The target is an SH3b domain-containing protein from Streptomyces, and the sequence below may cover only one domain of it. The binder is a nanobody, a single antibody domain of 118 residues. Its residues are numbered sequentially along the chain shown, not by an antibody scheme. All structures and binding effects here are computed estimates, and only experiments could confirm them.

Target sequence: MEKSRRALVVAAALATAVLTTGPAHAAAPGTITGDGVRIRSCPATSTDCRVLATANRGDAVSIHCLEGHAPGLWFKVKHTRSGKTGYVSGSYLRTTSSSIPFC

Starting binder sequence: QVQLQESGGGLVQAGGSLRLSCAASGYTFGIFVMGWYRQAPGKEREFVAAILRGGSTKYADSVKGRFTISRDNAKNTVYLQMNSLKPEDTAVYYCAAFAQTPGFKDYWGQGTQVTVSS

Predicted complex (target, then binder):
């Protein structure tokens, strides 16, 4: 018990120190506001940014960061239902968070 | 709705400086990001710089170290200080604001011309 607890404390301390460098940037909750919304490999609608998942209205996402790349505002998200991480247009995203960092 | 008014553009010689201003009015408390974009003749509009509500900034690689974006929260105004200007900085500069709604909505100024002569 004591040996495993000491090893766990050391690992937890290292993990905590790494994770605390940006705690305000823990993923923010968001909701998809349209049907057939594409979650893409890069922040554009071009064919080079392949579709990783399709999301529907009410789908939950975790918002990691925002990208100001044209066109418009794009958010890097994890789509909870599909497990995919990619970019979604801000036009189809609702969040109550006002503290989302740049990617 | 948000209205944006740019000022400070003009003609300047290479190596010179200009300071652009963009004042936001209307429904401003929803503004999440403000920034600057530019468009040269025959080219697509490109990102220059942006600033978050919390003060964090981001710059295009082509302007890093020469341009500085800042904000005055009391005036709902953002500034772009442009130093060491080059002829390739010649463009119409647009202010943009991205406001939280049910989704995000973008607002654009009418643009201000910056011309850098050699």
């Amino acid at each position: 018990m004591e040996k495993s607890r000491r090893a766990l404390v050391v690992a937890a301390a290292l993990a905590t120190a790494v994770l605390t460098t940006g705690p305000a940037h823990a993923a923010a909750p968001g909701t998809i506001t349209g049907d057939g919304v594409r979650i893409r490999s890069c922040p554009a609608t071009s064919t080079d940014c392949r579709v990783l998942a399709t999301a529907n209205r009410g789908d939950a996402v975790s918002i990691h960061c925002l990208e100001g790349h044209a066109p418009g505002l794009w958010f890097k998200v994890k789509h909870t239902r599909s497990g995919k991480t990619g970019y979604v247009s801000g036009s189809y995203l609702r969040t109550t968070s006002s503290s989302i960092p740049f990617c | 709705q948000v209205q944006l008014q740019e000022s400070g553009g003009g003609l300047v010689q290479a190596g010179g400086s200009l300071r652009l201003s963009c004042a936001a009015s209307g429904y401003t408390f929803g503004i999440f990001v403000m920034g600057w974009y530019r468009q040269a003749p025959g080219k697509e509009r490109e990102f220059v710089a942006a600033i978050l509500r919390g003060g964090s900034t981001k710059y295009a690689d082509s302007v890093k170290g020469r341009f500085t974006i800042s904000r005055d929260n009391a005036k709902n105004t953002v500034y772009l200080q442009m130093n060491s200007l080059k002829p390739e900085d010649t463009a119409v500069y647009y202010c943009a604001a991205f406001a939280q709604t049910p989704g995000f909505k973008d607002y654009w100024g009418q643009g201000t011309q910056v011309t850098v002569s050699s």

The site on the target is mostly loop. Leu66, Glu67 and Phe75 lie in strands. Around them run the loop residues Thr33, Gly68 to Leu73, and the long stretch from Gly90 to Cys103. The surface is largely greasy, with exposed backbone that can take hydrogen bonds and one acidic residue, Glu67, in use.

In the starting model, the binder covers this site with its three variable loops (CDRs) and a little framework. Phe32 in CDR1 packs against the target's Leu66, Ser98 and Ile100. In CDR2, Ala50 meets Phe102, Leu52 sits among Leu66, Pro101 and Phe102, and Lys58 forms a salt bridge with Glu67 while also packing on Phe102. In CDR3, Phe98 rests on Gly72 and Leu73, Gln100 hydrogen-bonds to the backbone of Thr95 and Ser97, and Phe104 packs on Phe75, Gly90 and Thr95 while its own backbone bonds to that of Gly90. Framework Tyr37 hydrogen-bonds to the backbone of Gly68.

Each candidate below changes the incumbent, the best design so far, and replaces it only if it is predicted to bind better.

## Candidate 1: Leu52→Phe

Affinity annotation (Leu52→Phe): a large predicted decline from the incumbent, which stays in place. Leu52, in CDR2, fills a greasy spot between the target's Leu66, Pro101 and Phe102. With Phe there, the model no longer settles on a trustworthy arrangement, so the new contacts cannot be read. Phe is just as greasy as Leu, so the likelier problem is its larger, flat ring.

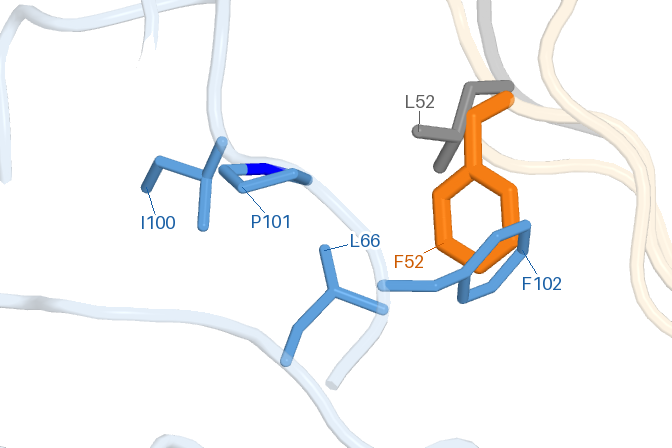
Leu52→Phe laid onto the earlier design's pose, with the old side chain in gray, the new one in orange, and target residues Leu66, Ile100, Pro101 and Phe102 in blue. Dashes in these pictures mark polar contacts in a single prediction; some don't hold up in repeat predictions, and the text doesn't count them.

## Candidate 2: Lys58→Tyr

Mutation: Lys58→Tyr; binding call: predicted to be much weakened relative to the incumbent, which is kept. Lys58, also in CDR2, pairs its positive charge with the target's Glu67 and lays its chain against Phe102. Tyr could still offer a surface to Phe102, but it has no charge for Glu67. Losing that salt bridge is a plausible cause, though the binding arrangement is too uncertain to show what Tyr does instead.

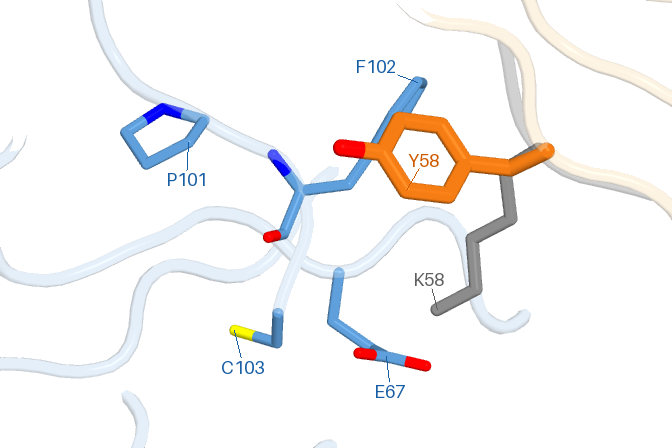
Lys58→Tyr laid onto the earlier design's pose, near target residues Glu67, Pro101, Phe102 and Cys103.

## Candidate 3: Ile51→Tyr

My guess is that Ile51→Tyr weakens binding, and the predicted drop is large; the incumbent is unchanged. Ile51 lies in CDR2 next to Leu52 but makes only marginal contact with the target's Phe102. The Tyr version gives no reliable pose to compare. Since Ile51 contributes so little directly, the harm may come from fitting a bulky aromatic ring into its surroundings.

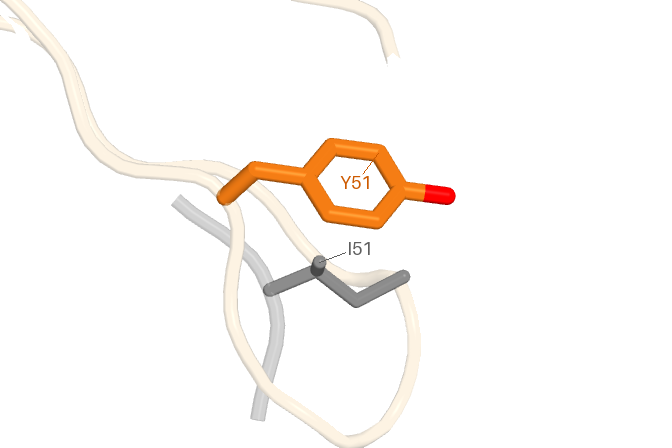
Ile51→Tyr, where no target residue is close enough to be drawn.

## Candidate 4: Ile51→Arg

Per the model, Ile51→Arg probably lowers affinity for the target, by a plain margin, and the incumbent carries on. Arg51 finds no lasting partner on the target, and the whole binder shifts. Phe32 lets go of Leu66, Ser98 and Ile100. In partial exchange, Tyr37 gains hydrogen bonds to the backbone of His69 and Gly72, and Gln100 packs on Phe75. A long, charged side chain probably suits this spot poorly, as it replaces a compact greasy one and meets no acidic partner.

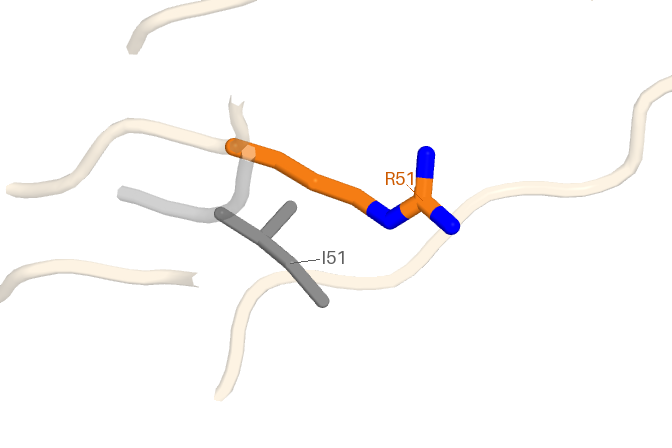
Ile51→Arg, again with no target residue close enough to be drawn.

## Candidate 5: Val33→Trp

Affinity annotation (Val33→Trp): a predicted decline from the incumbent, and a large one, so the design to beat is the same. Val33, in CDR1, grazes the target's Leu66. Trp is also greasy but far larger, and the model cannot place the resulting complex with confidence. Sheer size is the likeliest objection.

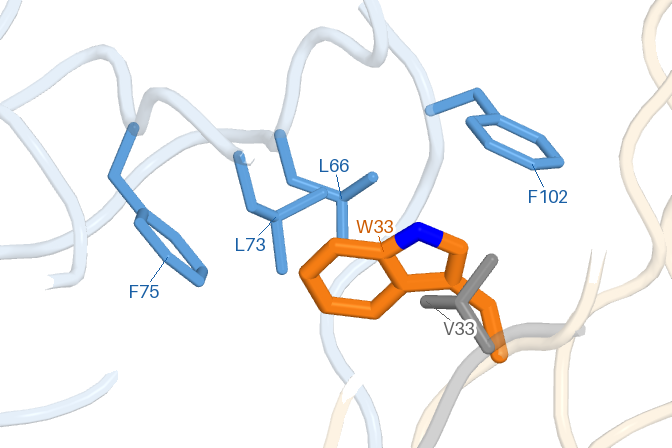
Val33→Trp laid onto the earlier design's pose, near target residues Leu66, Leu73, Phe75 and Phe102.

## Candidate 6: Ser56→Thr

Mutation: Ser56→Thr; binding call: greatly weakened relative to the incumbent, as predicted, and not adopted. Ser56 is a CDR2 residue at the fringe of the site, with only a light touch on the target's Phe102. Thr keeps the hydroxyl and adds one methyl group. No dependable pose emerges, and the known contacts do not explain why so small a change should cost so much.

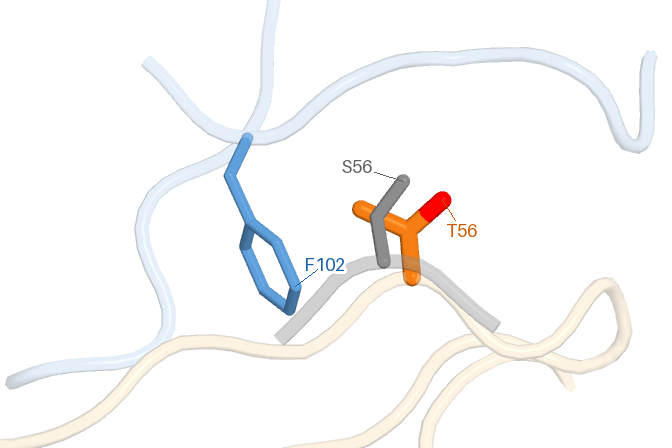
Ser56→Thr, with target residue Phe102.

## Candidate 7: Leu52→Ile

My guess is that Leu52→Ile leaves binding unchanged; the prediction is about level, so the incumbent stays. Ile52 packs on the same three target residues as Leu52 did: Leu66, Pro101 and Phe102. Elsewhere, Gln100 loses its hydrogen bond to the backbone of Ser97, with no clear predicted penalty. Ile and Leu are equally greasy and nearly the same size, which probably explains the tie. Phe at this position was a much larger departure.

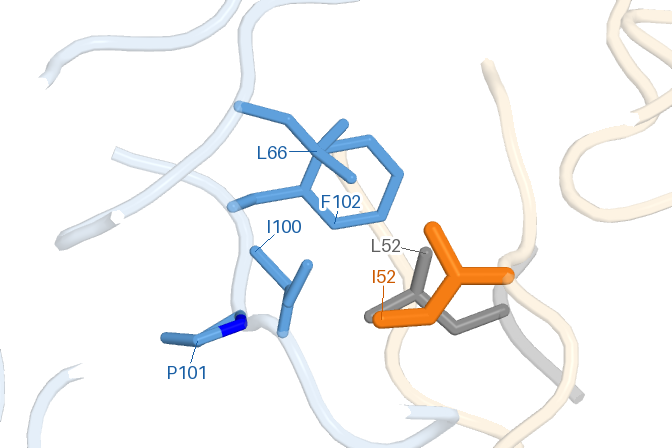
Leu52→Ile, with target residues Leu66, Ile100, Pro101 and Phe102.

## Candidate 8: Ile51→Leu

Per the model, Ile51→Leu probably lowers affinity for the target, a plain loss that leaves the incumbent in place. Leu51 has no steady contact with the target, and the binder again shifts. Phe32 gives up Leu66, Ser98 and Ile100, while Gln100 gains packing on Phe75. Leu matches Ile in greasiness and size, so the difference may lie in shape: Ile branches right beside the backbone and Leu one carbon further out.

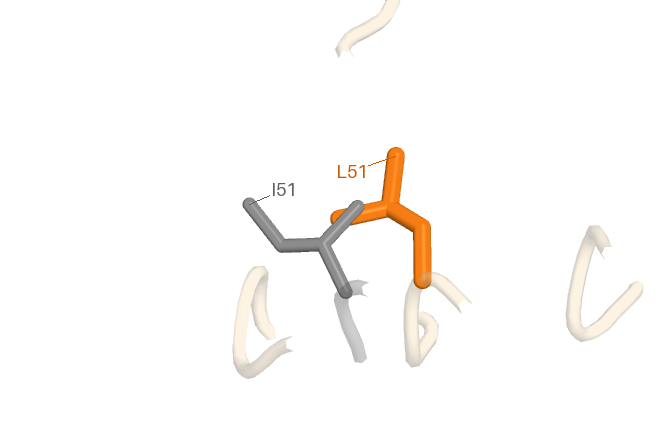
Ile51→Leu, with no target residue close enough to be drawn.

## Candidate 9: Phe32→Gln

Affinity annotation (Phe32→Gln): no predicted departure from the incumbent, which is retained. Phe32 spreads its ring over the target's Leu66, Ser98 and Ile100, whereas Gln32 keeps only Ser98. Gln100 also loses its bond to the backbone of Ser97. For so much lost contact, a level prediction is surprising. It suggests that the aromatic ring in CDR1 adds less than its contacts imply.

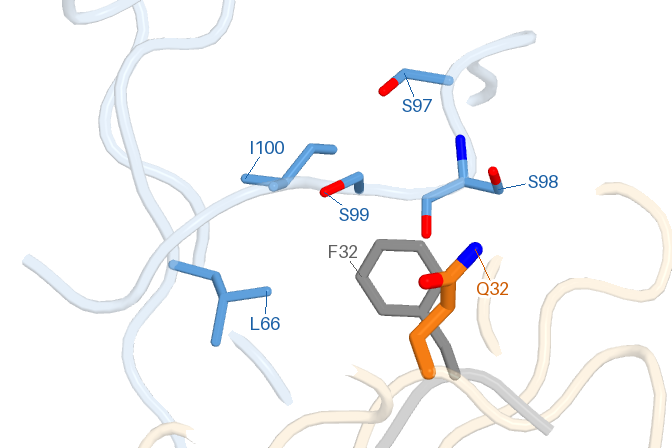
Phe32→Gln, with target residues Leu66, Ser97, Ser98, Ser99 and Ile100.

## Candidate 10: Gly103→Ser

Mutation: Gly103→Ser; binding call: improved relative to the incumbent, by prediction, so this design becomes the new incumbent. Gly103, in CDR3, has no side chain and only brushes the target's Gly90 and Leu93. Ser103 hydrogen-bonds to Thr33 and packs on Ser91. Arg53 also picks up a hydrogen bond to the backbone of Ser98, while Phe32 loses Leu66 and Gln100 loses Ser97. A small hydroxyl probably suits this polar corner of the target, where Gly had nothing to offer.

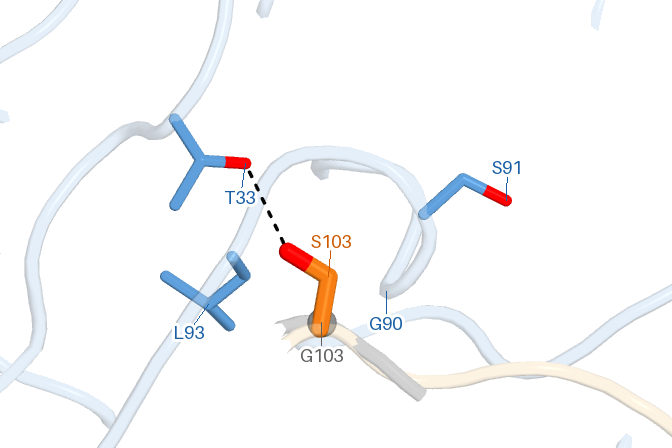
Gly103→Ser, with target residues Thr33, Gly90, Ser91 and Leu93.

## Candidate 11: Ser103→Asp

My guess is that Ser103→Asp weakens binding, with a large predicted loss, so the Ser103 design remains the incumbent. Asp103 drops the hydrogen bond to Thr33 and the packing on Ser91, keeping only faint contact with Thr33, Leu93 and Arg94. Val33 comes away from Leu66 and Leu73, and Arg53 loses the Ser98 backbone. Phe104 does gain packing on Leu93. The likely fault is the negative charge, which forms no firm pairing even with the target's Arg94 nearby.

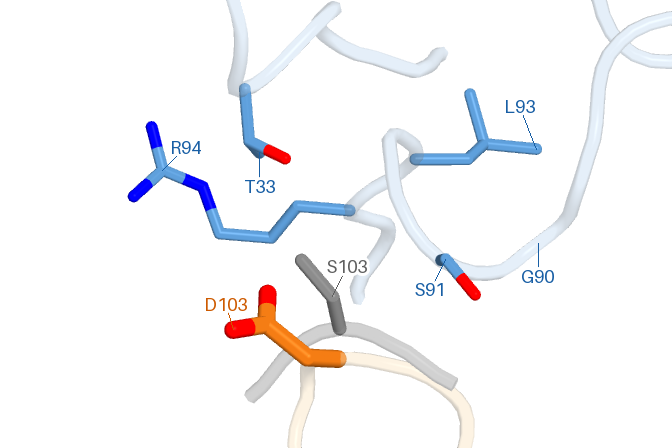
Ser103→Asp, with target residues Thr33, Gly90, Ser91, Leu93 and Arg94.

## Candidate 12: Ile51→Thr

Per the model, Ile51→Thr probably does not alter affinity for the target, and the incumbent is kept. Thr51 makes the same marginal contact with Phe102 as Ile51. Thr is more polar than Ile but is also branched beside the backbone, which Leu, Arg and Tyr are not. That shared shape may be why this substitution is tolerated.

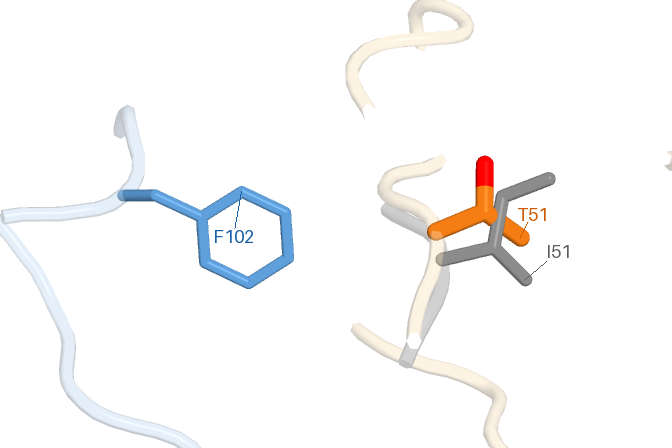
Ile51→Thr, with target residue Phe102.

## Candidate 13: Ser103→Arg

Affinity annotation (Ser103→Arg): a plain predicted decline from the incumbent, which holds. Arg103 exchanges Ser103's contacts with Thr33 and Ser91 for packing on the target's own Arg94. Val33 and Leu52 both lose Leu66, and Arg53 loses the Ser98 backbone. Phe32 regains Leu66, and Tyr37 packs on Gly72 and bonds to its backbone. Setting one positive charge against another is a probable handicap, as is the far larger side chain.

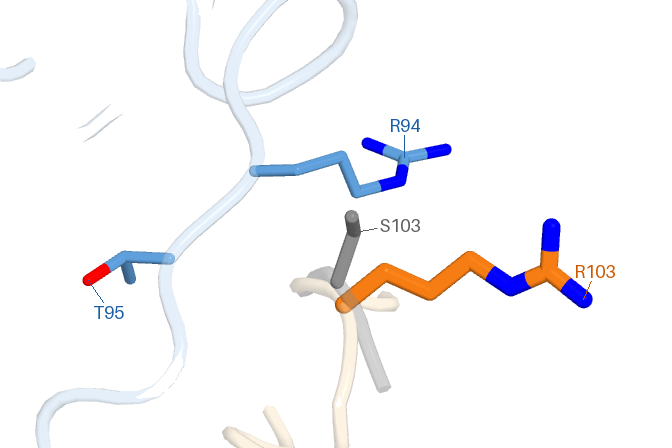
Ser103→Arg, with the old binder laid onto the new pose, near target residues Arg94 and Thr95.

## Candidate 14: Phe32→Ala

Mutation: Phe32→Ala; binding call: predicted unchanged relative to the incumbent, so nothing is carried forward. In the incumbent, Phe32 packs on Ser98 and Ile100. Ala32 is too short to hold either, and Arg53 also loses its hydrogen bond to the backbone of Ser98. The level prediction agrees with the one for Gln32: the ring's contacts appear to be largely dispensable.

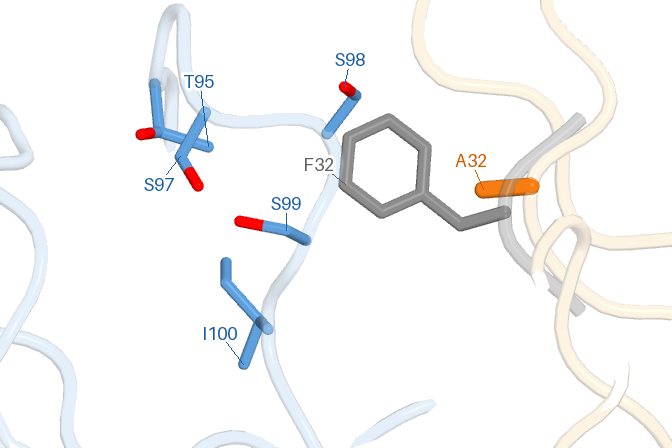
Phe32→Ala, with target residues Thr95, Ser97, Ser98, Ser99 and Ile100.

## Candidate 15: Phe104→Met

My guess is that Phe104→Met weakens binding, and the predicted loss is large; the incumbent is untouched. Phe104, in CDR3, packs on Leu73, Phe75, Gly90 and Thr95, and its backbone bonds to that of Gly90. Met104 retains only the packing on Phe75. Phe32 loses Ser98, Val33 loses Leu66 and Arg53 loses the Ser98 backbone, against one new hydrogen bond from Tyr37 to the backbone of Gly72. Met is greasy but not aromatic, so the spot seems to need the broad, flat ring as well as the grease.

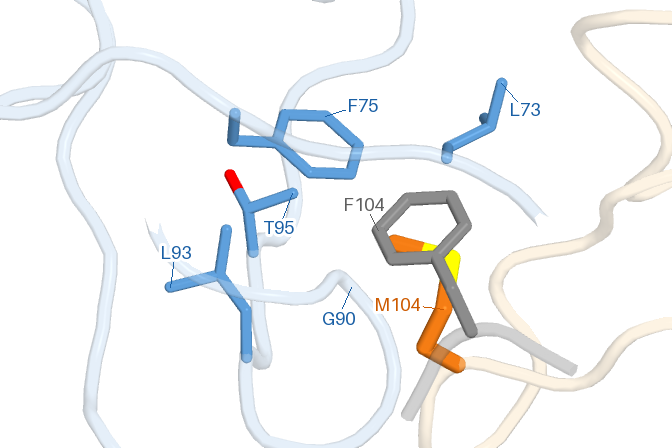
Phe104→Met, with target residues Leu73, Phe75, Gly90, Leu93 and Thr95.

## Candidate 16: Phe98→Ser

Per the model, Phe98→Ser probably does not alter affinity for the target, and the incumbent stays. Phe98, at the start of CDR3, packs on Gly72 and Leu73; Ser98 of the binder keeps only Leu73. Val33 and Arg53 each lose a contact, with Leu66 and the backbone of the target's Ser98. Against that, Phe32 regains Leu66, Ser103 bonds to the backbone of Ser91, and Asp106 bonds to the backbone of Gly72. These gains may offset the lost ring.

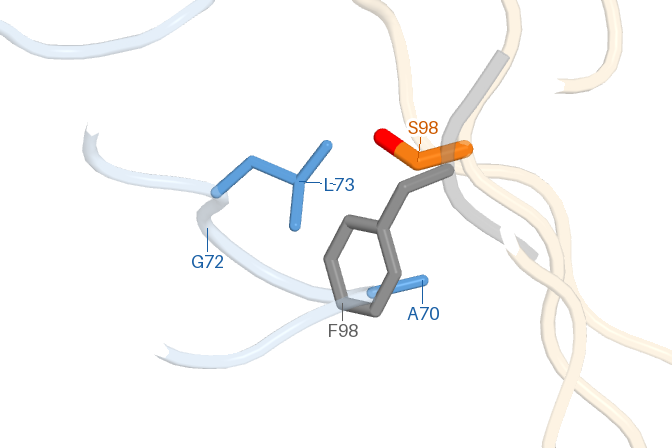
Phe98→Ser, with target residues Ala70, Gly72 and Leu73.

## Candidate 17: Phe104→Asn

Affinity annotation (Phe104→Asn): a large predicted decline from the incumbent, which remains. Asn104 loses all of Phe104's packing and its backbone bond to Gly90, leaving slight touches on Gly90, Ser91, Leu93 and Arg94. Val33, Arg53 and Ser103 lose Leu66, the Ser98 backbone and Thr33 in turn. Phe32 moves onto Phe75, and Tyr37 bonds to the backbone of His69. A small polar side chain is probably a poor match for the greasy surface around Leu73 and Phe75.

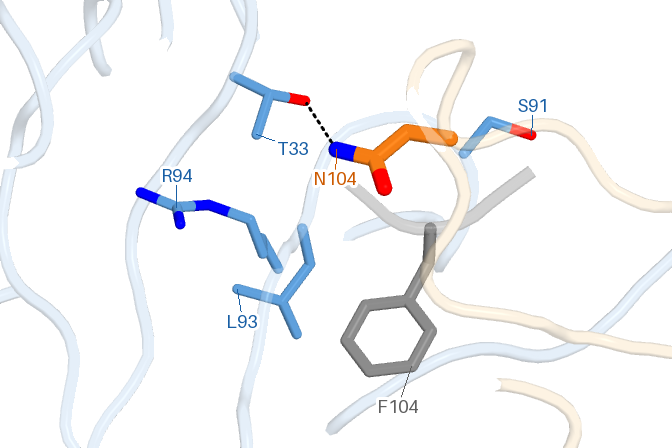
Phe104→Asn, with the old binder laid onto the new pose, near target residues Thr33, Ser91, Leu93 and Arg94.

## Candidate 18: Leu52→Tyr

Mutation: Leu52→Tyr; binding call: much weakened relative to the incumbent, according to the prediction, and so set aside. Tyr52 looks well occupied: it packs on Leu66, Ser99, Ile100 and Phe102, and hydrogen-bonds to the backbone of Ile100. It does lose Pro101. The contacts alone would not foretell so large a drop. As with Phe52, a bulky ring may be costly here in ways a contact list does not show.

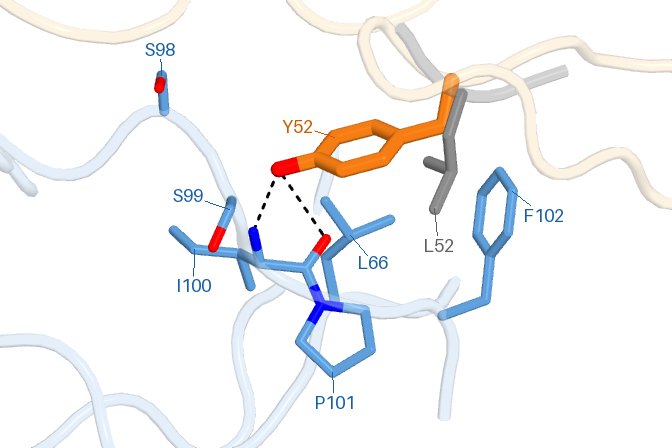
Leu52→Tyr, with target residues Leu66, Ser98, Ser99, Ile100, Pro101 and Phe102.

## Candidate 19: Thr101→Gly

My guess is that Thr101→Gly strengthens binding; it is predicted to beat the incumbent and takes its place. Thr101, in CDR3, has no steady contact with the target, and Gly101 only skims Arg94. The changes appear elsewhere: Phe32 regains Leu66, Gln100 regains the backbone of Ser97, and Ser103 trades Thr33 for the backbone of Ser91. Arg53 loses the Ser98 backbone. Gly is the most flexible residue, so it may let CDR3 settle more favorably, though that remains an inference.

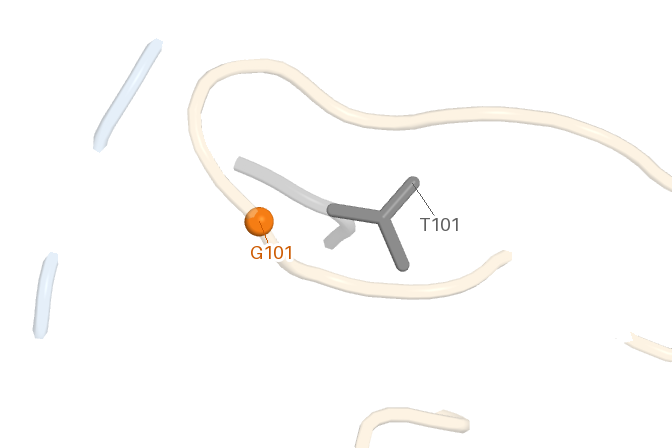
Thr101→Gly, with no target residue close enough to be drawn.

## The final design

The overall best is the last incumbent, which differs from the start by Gly103→Ser plus Thr101→Gly. It is predicted to bind far better than the starting design, and its modelled interface is confident.

Final binder sequence: QVQLQESGGGLVQAGGSLRLSCAASGYTFGIFVMGWYRQAPGKEREFVAAILRGGSTKYADSVKGRFTISRDNAKNTVYLQMNSLKPEDTAVYYCAAFAQGPSFKDYWGQGTQVTVSS

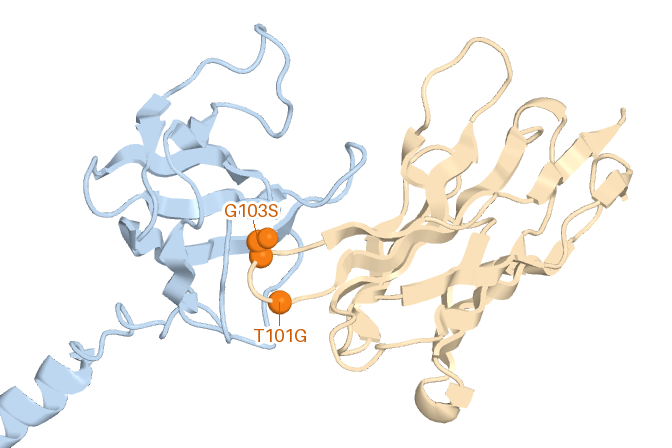
The whole final complex, with the target in pale blue, the binder in pale orange, and the side chains that differ from the start, at positions 101 and 103, as orange spheres.

## What this target wants from a binder

The predictions favor a large aromatic at position 104, where Phe covers Leu73, Phe75, Gly90 and Thr95. Neither greasy Met nor polar Asn replaces it. At position 52 they favor a branched, greasy side chain of moderate size: Leu and Ile are about equal among Leu66, Pro101 and Phe102, while Phe and Tyr fare far worse. At position 58, a positive charge facing Glu67 looks worth keeping, although only one replacement, Tyr, was tried.

Position 103 favors a small, neutral, polar residue. Ser is predicted to beat Gly, and both Asp and Arg fall behind Ser. At position 101, Gly is preferred to Thr, probably through the behavior of the loop, since neither residue holds the target firmly.

Some positions matter more than their contacts suggest. Position 51 scarcely meets the target, yet only Thr matches Ile there, while Leu, Arg and Tyr all lose ground. Trp at 33 and Thr at 56 are also predicted to be very costly, the latter without a clear reason. The reverse holds too. Phe32 and Phe98 have visible contacts, yet Gln or Ala at 32 and Ser at 98 leave the prediction about level, so these positions may offer room for other needs.

Overall, the predictions favor keeping the greasy core at 52 and 104 and the charge at 58, adding small polar groups where the target exposes backbone and hydroxyls, and avoiding bulky rings in CDR2 and charges at 103. A longer contact list is not a reliable guide: Tyr52 gained contacts and was still predicted to bind far worse.